The target is a transcriptional regulator from Halobacteriales: MIDGVEEEVDMLDRHLEVLQMVVNNEPIGIVKMSNELGYDHHEIRYSLRILEEENLIEPTQQGAITTDETEAFIENWDEQIDDVRTRLTAMKIGE

The starting design is an antibody Fv: VH: EVQLQQSGAELVRAGSSVKMSCKASGYTFTKLSMNWVKQRPGQGLEWIGYIFPSNDKIKYNEKFKGKTTLTVDKSSSTAYMQLRSLTSEDSAVYFCARTPDSDGSSALAYWGQGTTLTVSS VL: DISMTQGTSSLSARLGDRVTISCRASQDIFKYLNWYQQKPDGTVSLLIYYANKLQSGVPSRFSGSGSGTDYSLTISTLEQEDIATYFCQQNDDSPYTFGGGTKLEIK

Co-folded model of the target and the binder:
Amino acid sequence: MIDGVEEEVDMLDRHLEVLQMVVNNEPIGIVKMSNELGYDHHEIRYSLRILEEENLIEPTQQGAITTDETEAFIENWDEQIDDVRTRLTAMKIGE
Amino acid sequence: EVQLQQSGAELVRAGSSVKMSCKASGYTFTKLSMNWVKQRPGQGLEWIGYIFPSNDKIKYNEKFKGKTTLTVDKSSSTAYMQLRSLTSEDSAVYFCARTPDSDGSSALAYWGQGTTLTVSS
Amino acid sequence: DISMTQGTSSLSARLGDRVTISCRASQDIFKYLNWYQQKPDGTVSLLIYYANKLQSGVPSRFSGSGSGTDYSLTISTLEQEDIATYFCQQNDDSPYTFGGGTKLEIK
Repeated sequence: MIDGVEEEVDMLDRHLEVLQMVVNNEPIGIVKMSNELGYDHHEIRYSLRILEEENLIEPTQQGAITTDETEAFIENWDEQIDDVRTRLTAMKIGE
Repeated sequence: EVQLQQSGAELVRAGSSVKMSCKASGYTFTKLSMNWVKQRPGQGLEWIGYIFPSNDKIKYNEKFKGKTTLTVDKSSSTAYMQLRSLTSEDSAVYFCARTPDSDGSSALAYWGQGTTLTVSS
Repeated sequence: DISMTQGTSSLSARLGDRVTISCRASQDIFKYLNWYQQKPDGTVSLLIYYANKLQSGVPSRFSGSGSGTDYSLTISTLEQEDIATYFCQQNDDSPYTFGGGTKLEIK
């Protein structure tokens, strides 16, 4: 039960690491991200597909680049994560 | 020139542990993963795992996760692999290998000479 | 785990022959396929990475091809020093599995 949630958190963390790499280094390719972050090519490719589906990056011949929506997402991220943290805190049952 | 120098052959008893080394030179040790590969006599190559020295990120082949421990000593540019609870199945040549310092490849471009481990009963 | 299958475990050919060694992955590996040579003395070296890219210092008689699940290594003109065992390996998704190897001998 909790192990599945932890796996999703790990995957989210990877997606954010990949997004930050694109923001800081665009255009950037899978091999460079894999070598610098220490994730498999498959893992980077999956994260890029999720980020593309969220319209936060797009592919080009030279690698991944950000979109017009990326800056707004980053600006709002802390609030979104704070909301999730509050919901998780409310789930404690040992009190 | 990139060099990976592995420690010498080992003859050890079943049930014990062994720690072998791979000393790196000719590149920035902390930037690139160090991989380990097993080869039993007359058999193929089997990837054990890697360690990424800059942040100590480790990936293990699940077959080896309880058997092996990968570590690094950044000050001496040396990677280590410890094998525990040795059995005859652990008798093999063990290679260290690393990726190149480039954006173009994640392949194992540089290999050590191998360390032969013989486990006696 | 992604399994890697080499079509033959051993192969005999004459000096000067064109030799092709096959390798198949159990799923698409997106050209993250490497070829290694192991000499009889046990030394291992990289020949080809990313399916078709020649590693620095490797003779141009070696070439690689393929995509998806099917890959091959070709030696255009076999030389005596090419007596070795050849392994494919995928590095798309860990564990980074190797093929079983193809031992190349001179007739």

The site runs from target Ile30 to Arg45, where a short loop of Gly38, Tyr39 and Asp40 joins two helical stretches. Antibody residues are marked VH or VL and numbered sequentially along each chain. All structures and binding effects here are computed rather than measured, and they may be mistaken.

## Trial 1

VH Lys57 hydrogen-bonds to the backbone of target Leu37 and rests against Gly38, while VH Ser106 hydrogen-bonds to target Asn35 and His41. What does VH K57I + S106Q do?

The pair is predicted to diminish binding greatly, and no reliable pose emerges. Isoleucine cannot replace lysine's hydrogen bond, and glutamine may be too long for serine's place, but either substitution could be responsible.

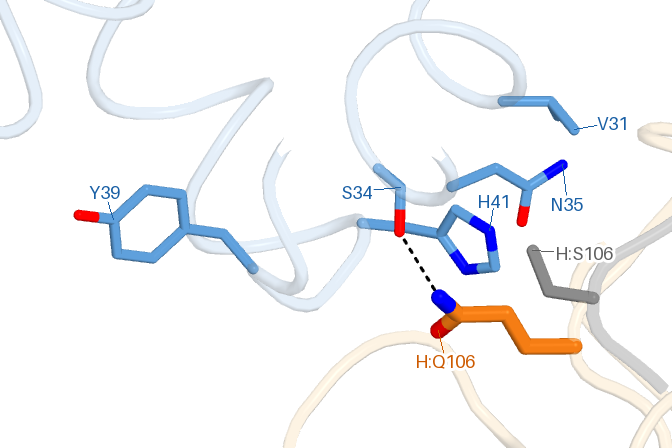
VH S106Q near target Asn35 and His41, with the old side chain gray, the new one orange and target residues blue. Each close-up shows one of several predicted models, with close polar atoms joined by dashes; only those that persist from model to model count as bonds in the text.

## Trial 2

VL Phe30 lies against target Arg45. How does VL F30M, which keeps the position hydrophobic, compare with the starting design?

Computed binding goes down, and the pose is uncertain. A flat aromatic ring probably offers arginine's guanidinium group a better surface than flexible methionine does.

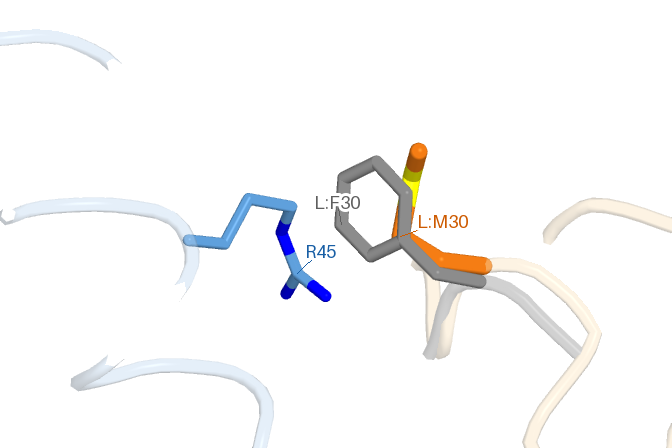
VL F30M beside target Arg45.

## Trial 3

The backbone of VH Ser105 hydrogen-bonds to target Asn35, and VL Tyr96 both touches and hydrogen-bonds to target Asp40. What follows from VH S105G + VL Y96R?

This variant is a far poorer predicted binder, with no dependable pose. Arginine might pair with aspartate in principle, but it lacks tyrosine's shape, and glycine may loosen CDR-H3. Their effects cannot be separated here.

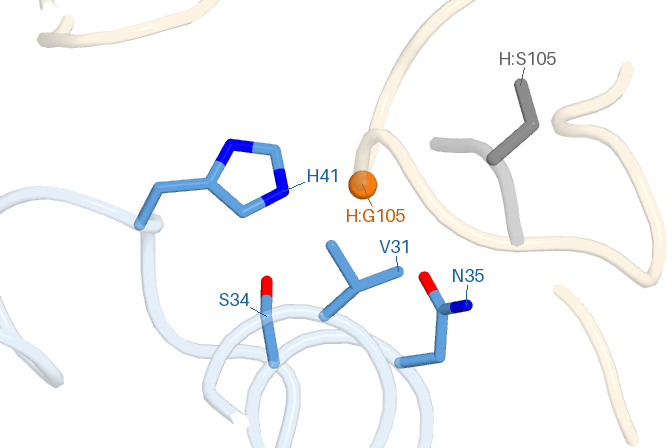
VH S105G, laid onto the earlier design's pose, near target Asn35 and His41.

## Trial 4

VH Lys59 forms salt bridges with target Asp40 and Glu43. What happens with VH K59L?

Computed binding drops steeply, and the antibody cannot be placed with confidence. Leucine has no charge to offer these neighboring carboxylates, which suggests that the acidic patch needs a positive partner.

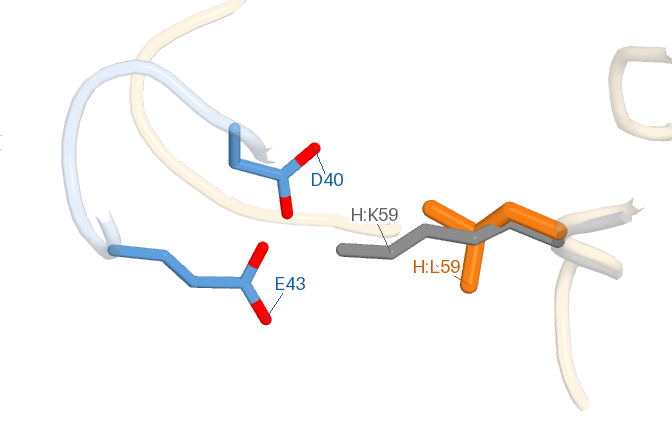
VH K59L, laid onto the earlier design's pose, with target Asp40 and Glu43.

## Trial 5

VH Asn55 has no steady contact with the target. VL Asp93 touches target His42 and sits near the similarly charged Asp40. How does VH N55I + VL D93I fare?

The pair is predicted to boost binding, and it becomes the current lead. VH Ile55 packs against target Leu37, while VL Ile93 keeps the His42 contact. Elsewhere, VH Lys57 gains a hydrogen bond to the backbone of target Gly38, and VL Asp92 loses its backbone bond with target His41. New hydrophobic contact and relief of charge repulsion are both plausible causes, though neither is tested alone.

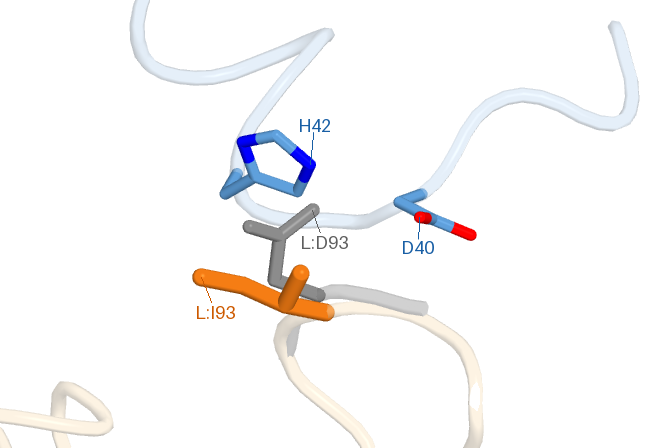
VL D93I with target Asp40 and His42.

## Trial 6

VL Asn91 hydrogen-bonds through its backbone to target His41. What is the effect of VL N91D on the current lead?

The substitution is computed to be unfavorable. The backbone bond survives, so the contacts do not explain the result. One possibility is that added negative charge is costly near a site containing Asp40 and Glu43.

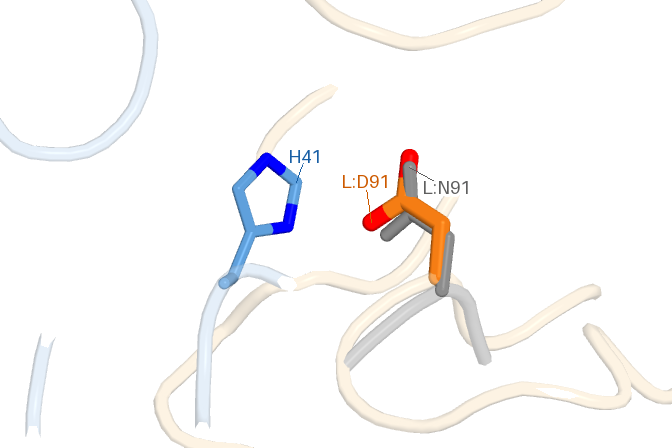
VL N91D beside target His41.

## Trial 7

VH Ser106 still hydrogen-bonds to target Asn35 and His41. What comes of removing its side chain with VH S106G?

Computed binding goes down. VH Gly106 only grazes those residues, although backbone hydrogen bonds appear from VH Ser105 to target His41 and from VL Asp92 to target His42. These apparently cannot make up for the hydroxyl that linked the two target helices.

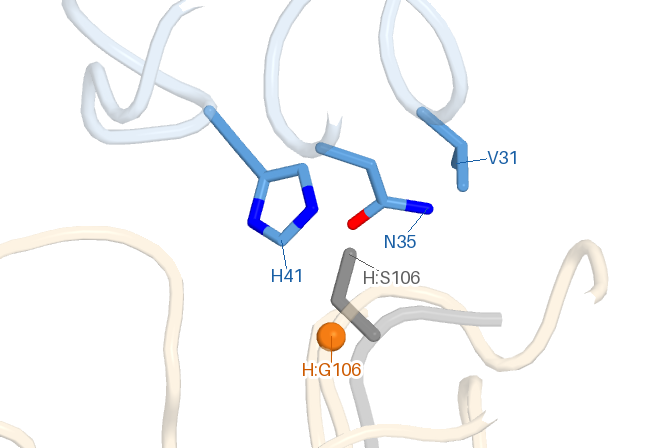
VH S106G with target Val31, Asn35 and His41.

## Trial 8

With VH Ser106 bonded to target Asn35 and His41, and VL Phe30 against target Arg45, what does VH S106L + VL F30Y do?

The result is a much poorer predicted binder. VH Leu106 presses against Asn35 and His41 without hydrogen bonding, VL Tyr30 still meets Arg45, and VH Lys57 loses its bond to the target Gly38 backbone. A nonpolar group between polar partners is a likely cost, consistent with the glycine result, but the tyrosine may contribute too.

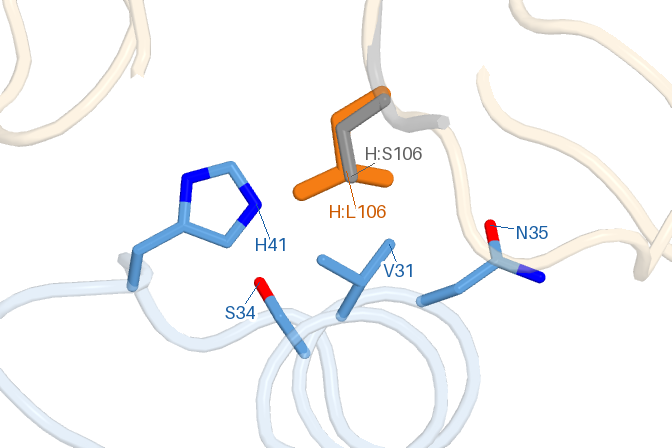
VH S106L with target Val31, Ser34, Asn35 and His41.

## Trial 9

VL Asp92 forms a salt bridge with target Arg45, and it also touches target His42 and hydrogen-bonds to its backbone. How does the similarly shaped VL D92N compare?

It is predicted to diminish binding sharply, leaving no trustworthy pose. Asparagine keeps the size but removes the charge, so pairing with Arg45 is probably central to this position.

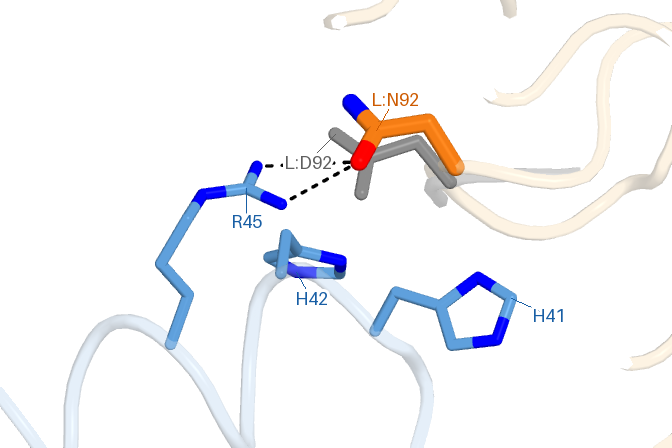
VL D92N with target His41, His42 and Arg45.

## Trial 10

VL Tyr96 lies against target Asp40 and hydrogen-bonds to it. What happens with VL Y96V alone?

Computed binding falls a long way, and the pose is unresolved. Valine is short and has no hydrogen-bond donor. Together with the earlier arginine variant, this suggests that Asp40 is best served by a hydroxyl held in place on a rigid ring.

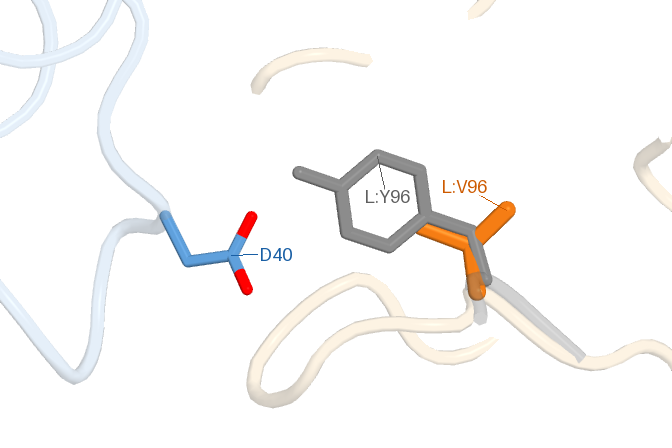
VL Y96V, laid onto the earlier design's pose, beside target Asp40.

## Trial 11

VL Tyr32 rests on target His41, and VL Ser94 hydrogen-bonds to target Asp40 through both backbone and side chain. What does VL Y32N + S94Q bring?

The combination is computed to be highly unfavorable, with no convincing placement on the target. Asparagine gives up the broad ring facing His41, and glutamine may overshoot serine's short reach to Asp40. Either or both could account for the loss.

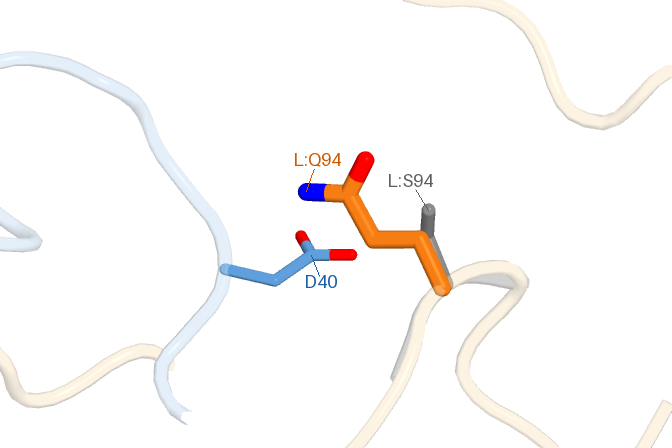
VL S94Q, laid onto the earlier design's pose, beside target Asp40.

## Trial 12

How does VH S106W fare in place of the serine that hydrogen-bonds to target Asn35 and His41?

It is a far poorer predicted binder, and its pose is unreliable. The indole is probably too bulky for this space. Glycine, glutamine, leucine and tryptophan have all appeared here in poorer variants, pointing to a need for a side chain that is both small and polar.

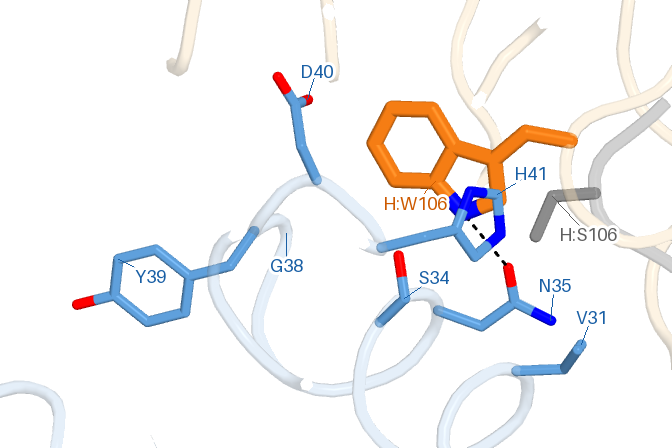
VH S106W among target Val31, Ser34, Asn35, Tyr39 and His41.

## Trial 13

VH Gly104 only brushes target Val31. What is the effect of adding a ring with VH G104Y?

Computed binding goes down heavily, and no well-defined pose is found. Tyrosine may crowd the target helix, or CDR-H3 may need a backbone shape that glycine adopts most easily. The slight original contact does not settle which.

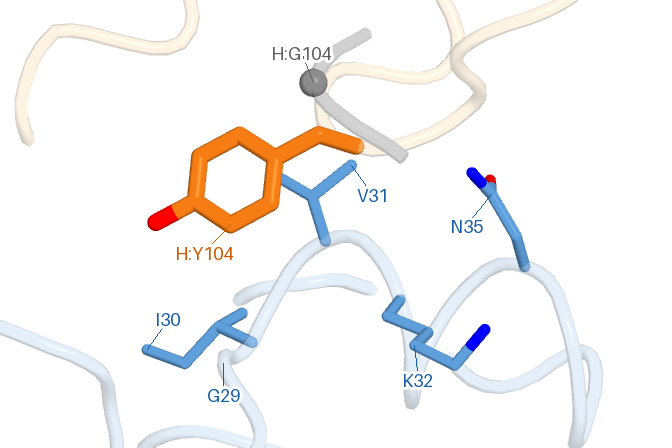
VH G104Y, laid onto the earlier design's pose, near target Ile30, Val31, Lys32 and Asn35.

## Trial 14

VH Thr99, in CDR-H3, makes no consistent contact with the target. What does VH T99I do?

It is predicted to boost binding and joins the current lead. VH Ile99 now packs against target Asn35. Isoleucine keeps threonine's branched shape while reaching farther, so it probably fills spare room without displacing the serines that bond to Asn35.

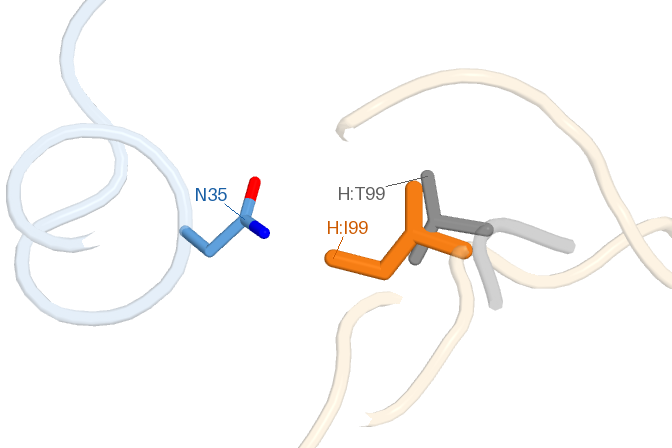
VH T99I beside target Asn35.

## Trial 15

Next door, VH Pro100 has only glancing contact with target Asn35. How does VH P100S compare with the current lead?

Computed binding goes down. VH Ser100 is just as marginal a contact, but VH Ser102 loses its backbone bond to target Asn35, VH Asp103 its salt bridge with target Lys32, and VH Lys57 its bond to the target Leu37 backbone. Proline's rigidity may hold CDR-H3 in shape so that other residues can reach their partners.

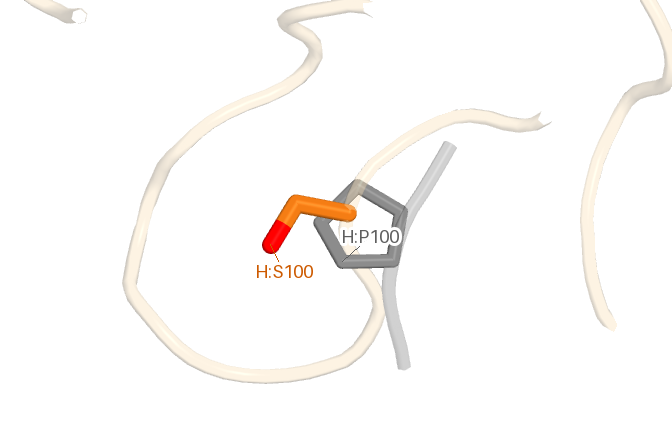
VH P100S, with no target residue close enough to be drawn.

## Trial 16

VH Phe52 packs against target Asn35, Glu36 and Gly38. What follows from VH F52L?

The substitution is computed to be favorable and is carried forward. VH Leu52 only skims target Asn35, Glu36, Leu37 and Gly38, so added contact does not explain the gain. Perhaps the smaller side chain lets CDR-H2 settle more comfortably against the end of the helix.

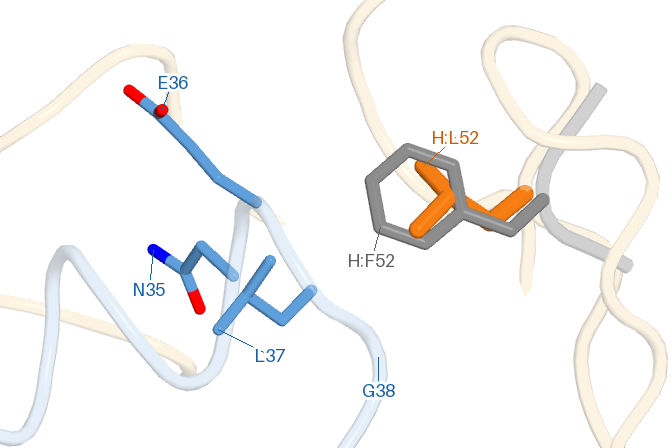
VH F52L with target Asn35, Glu36, Leu37 and Gly38.

## What the predictions favor

The best design overall carries VH F52L + N55I + T99I and VL D93I. It is a far better predicted binder than the start, with a confidently modelled interface: VH: EVQLQQSGAELVRAGSSVKMSCKASGYTFTKLSMNWVKQRPGQGLEWIGYILPSIDKIKYNEKFKGKTTLTVDKSSSTAYMQLRSLTSEDSAVYFCARIPDSDGSSALAYWGQGTTLTVSS VL: DISMTQGTSSLSARLGDRVTISCRASQDIFKYLNWYQQKPDGTVSLLIYYANKLQSGVPSRFSGSGSGTDYSLTISTLEQEDIATYFCQQNDISPYTFGGGTKLEIK

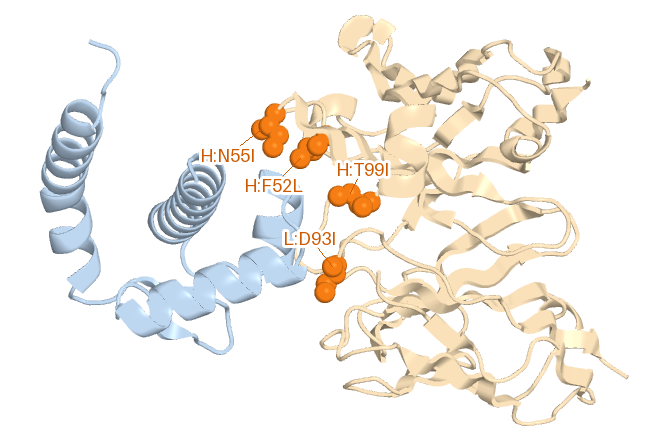
The whole final complex, with the target pale blue, the binder pale orange and side chains that differ from the start shown as orange spheres.

The predictions favor keeping a polar, charge-matched core. Target Asp40 and Glu43 want a positive partner at VH Lys59, and Asp40 also takes hydrogen bonds from VL Tyr96 and Ser94. Target Arg45 wants the carboxylate of VL Asp92 and an aromatic neighbor such as VL Phe30. Between target Asn35 and His41, the small hydroxyl side chain of VH Ser106 fits best among those tried. The final model also keeps VL Tyr32 against target His41, VH Asp103 paired with target Lys32, and VH Tyr50 and Lys57 bonded to the target backbone around Gly38.

Around that core, the predictions favor medium-sized aliphatic side chains: VH Ile99 against target Asn35, VH Leu52 near Glu36 and, tested only as a pair, VH Ile55 on Leu37 and VL Ile93 on His42. They argue against neutralizing VH Lys59 or VL Asp92, shrinking VL Tyr96, adding negative charge at VL 91, placing bulk at VH 104 or 106, and giving up the rigidity of VH Pro100.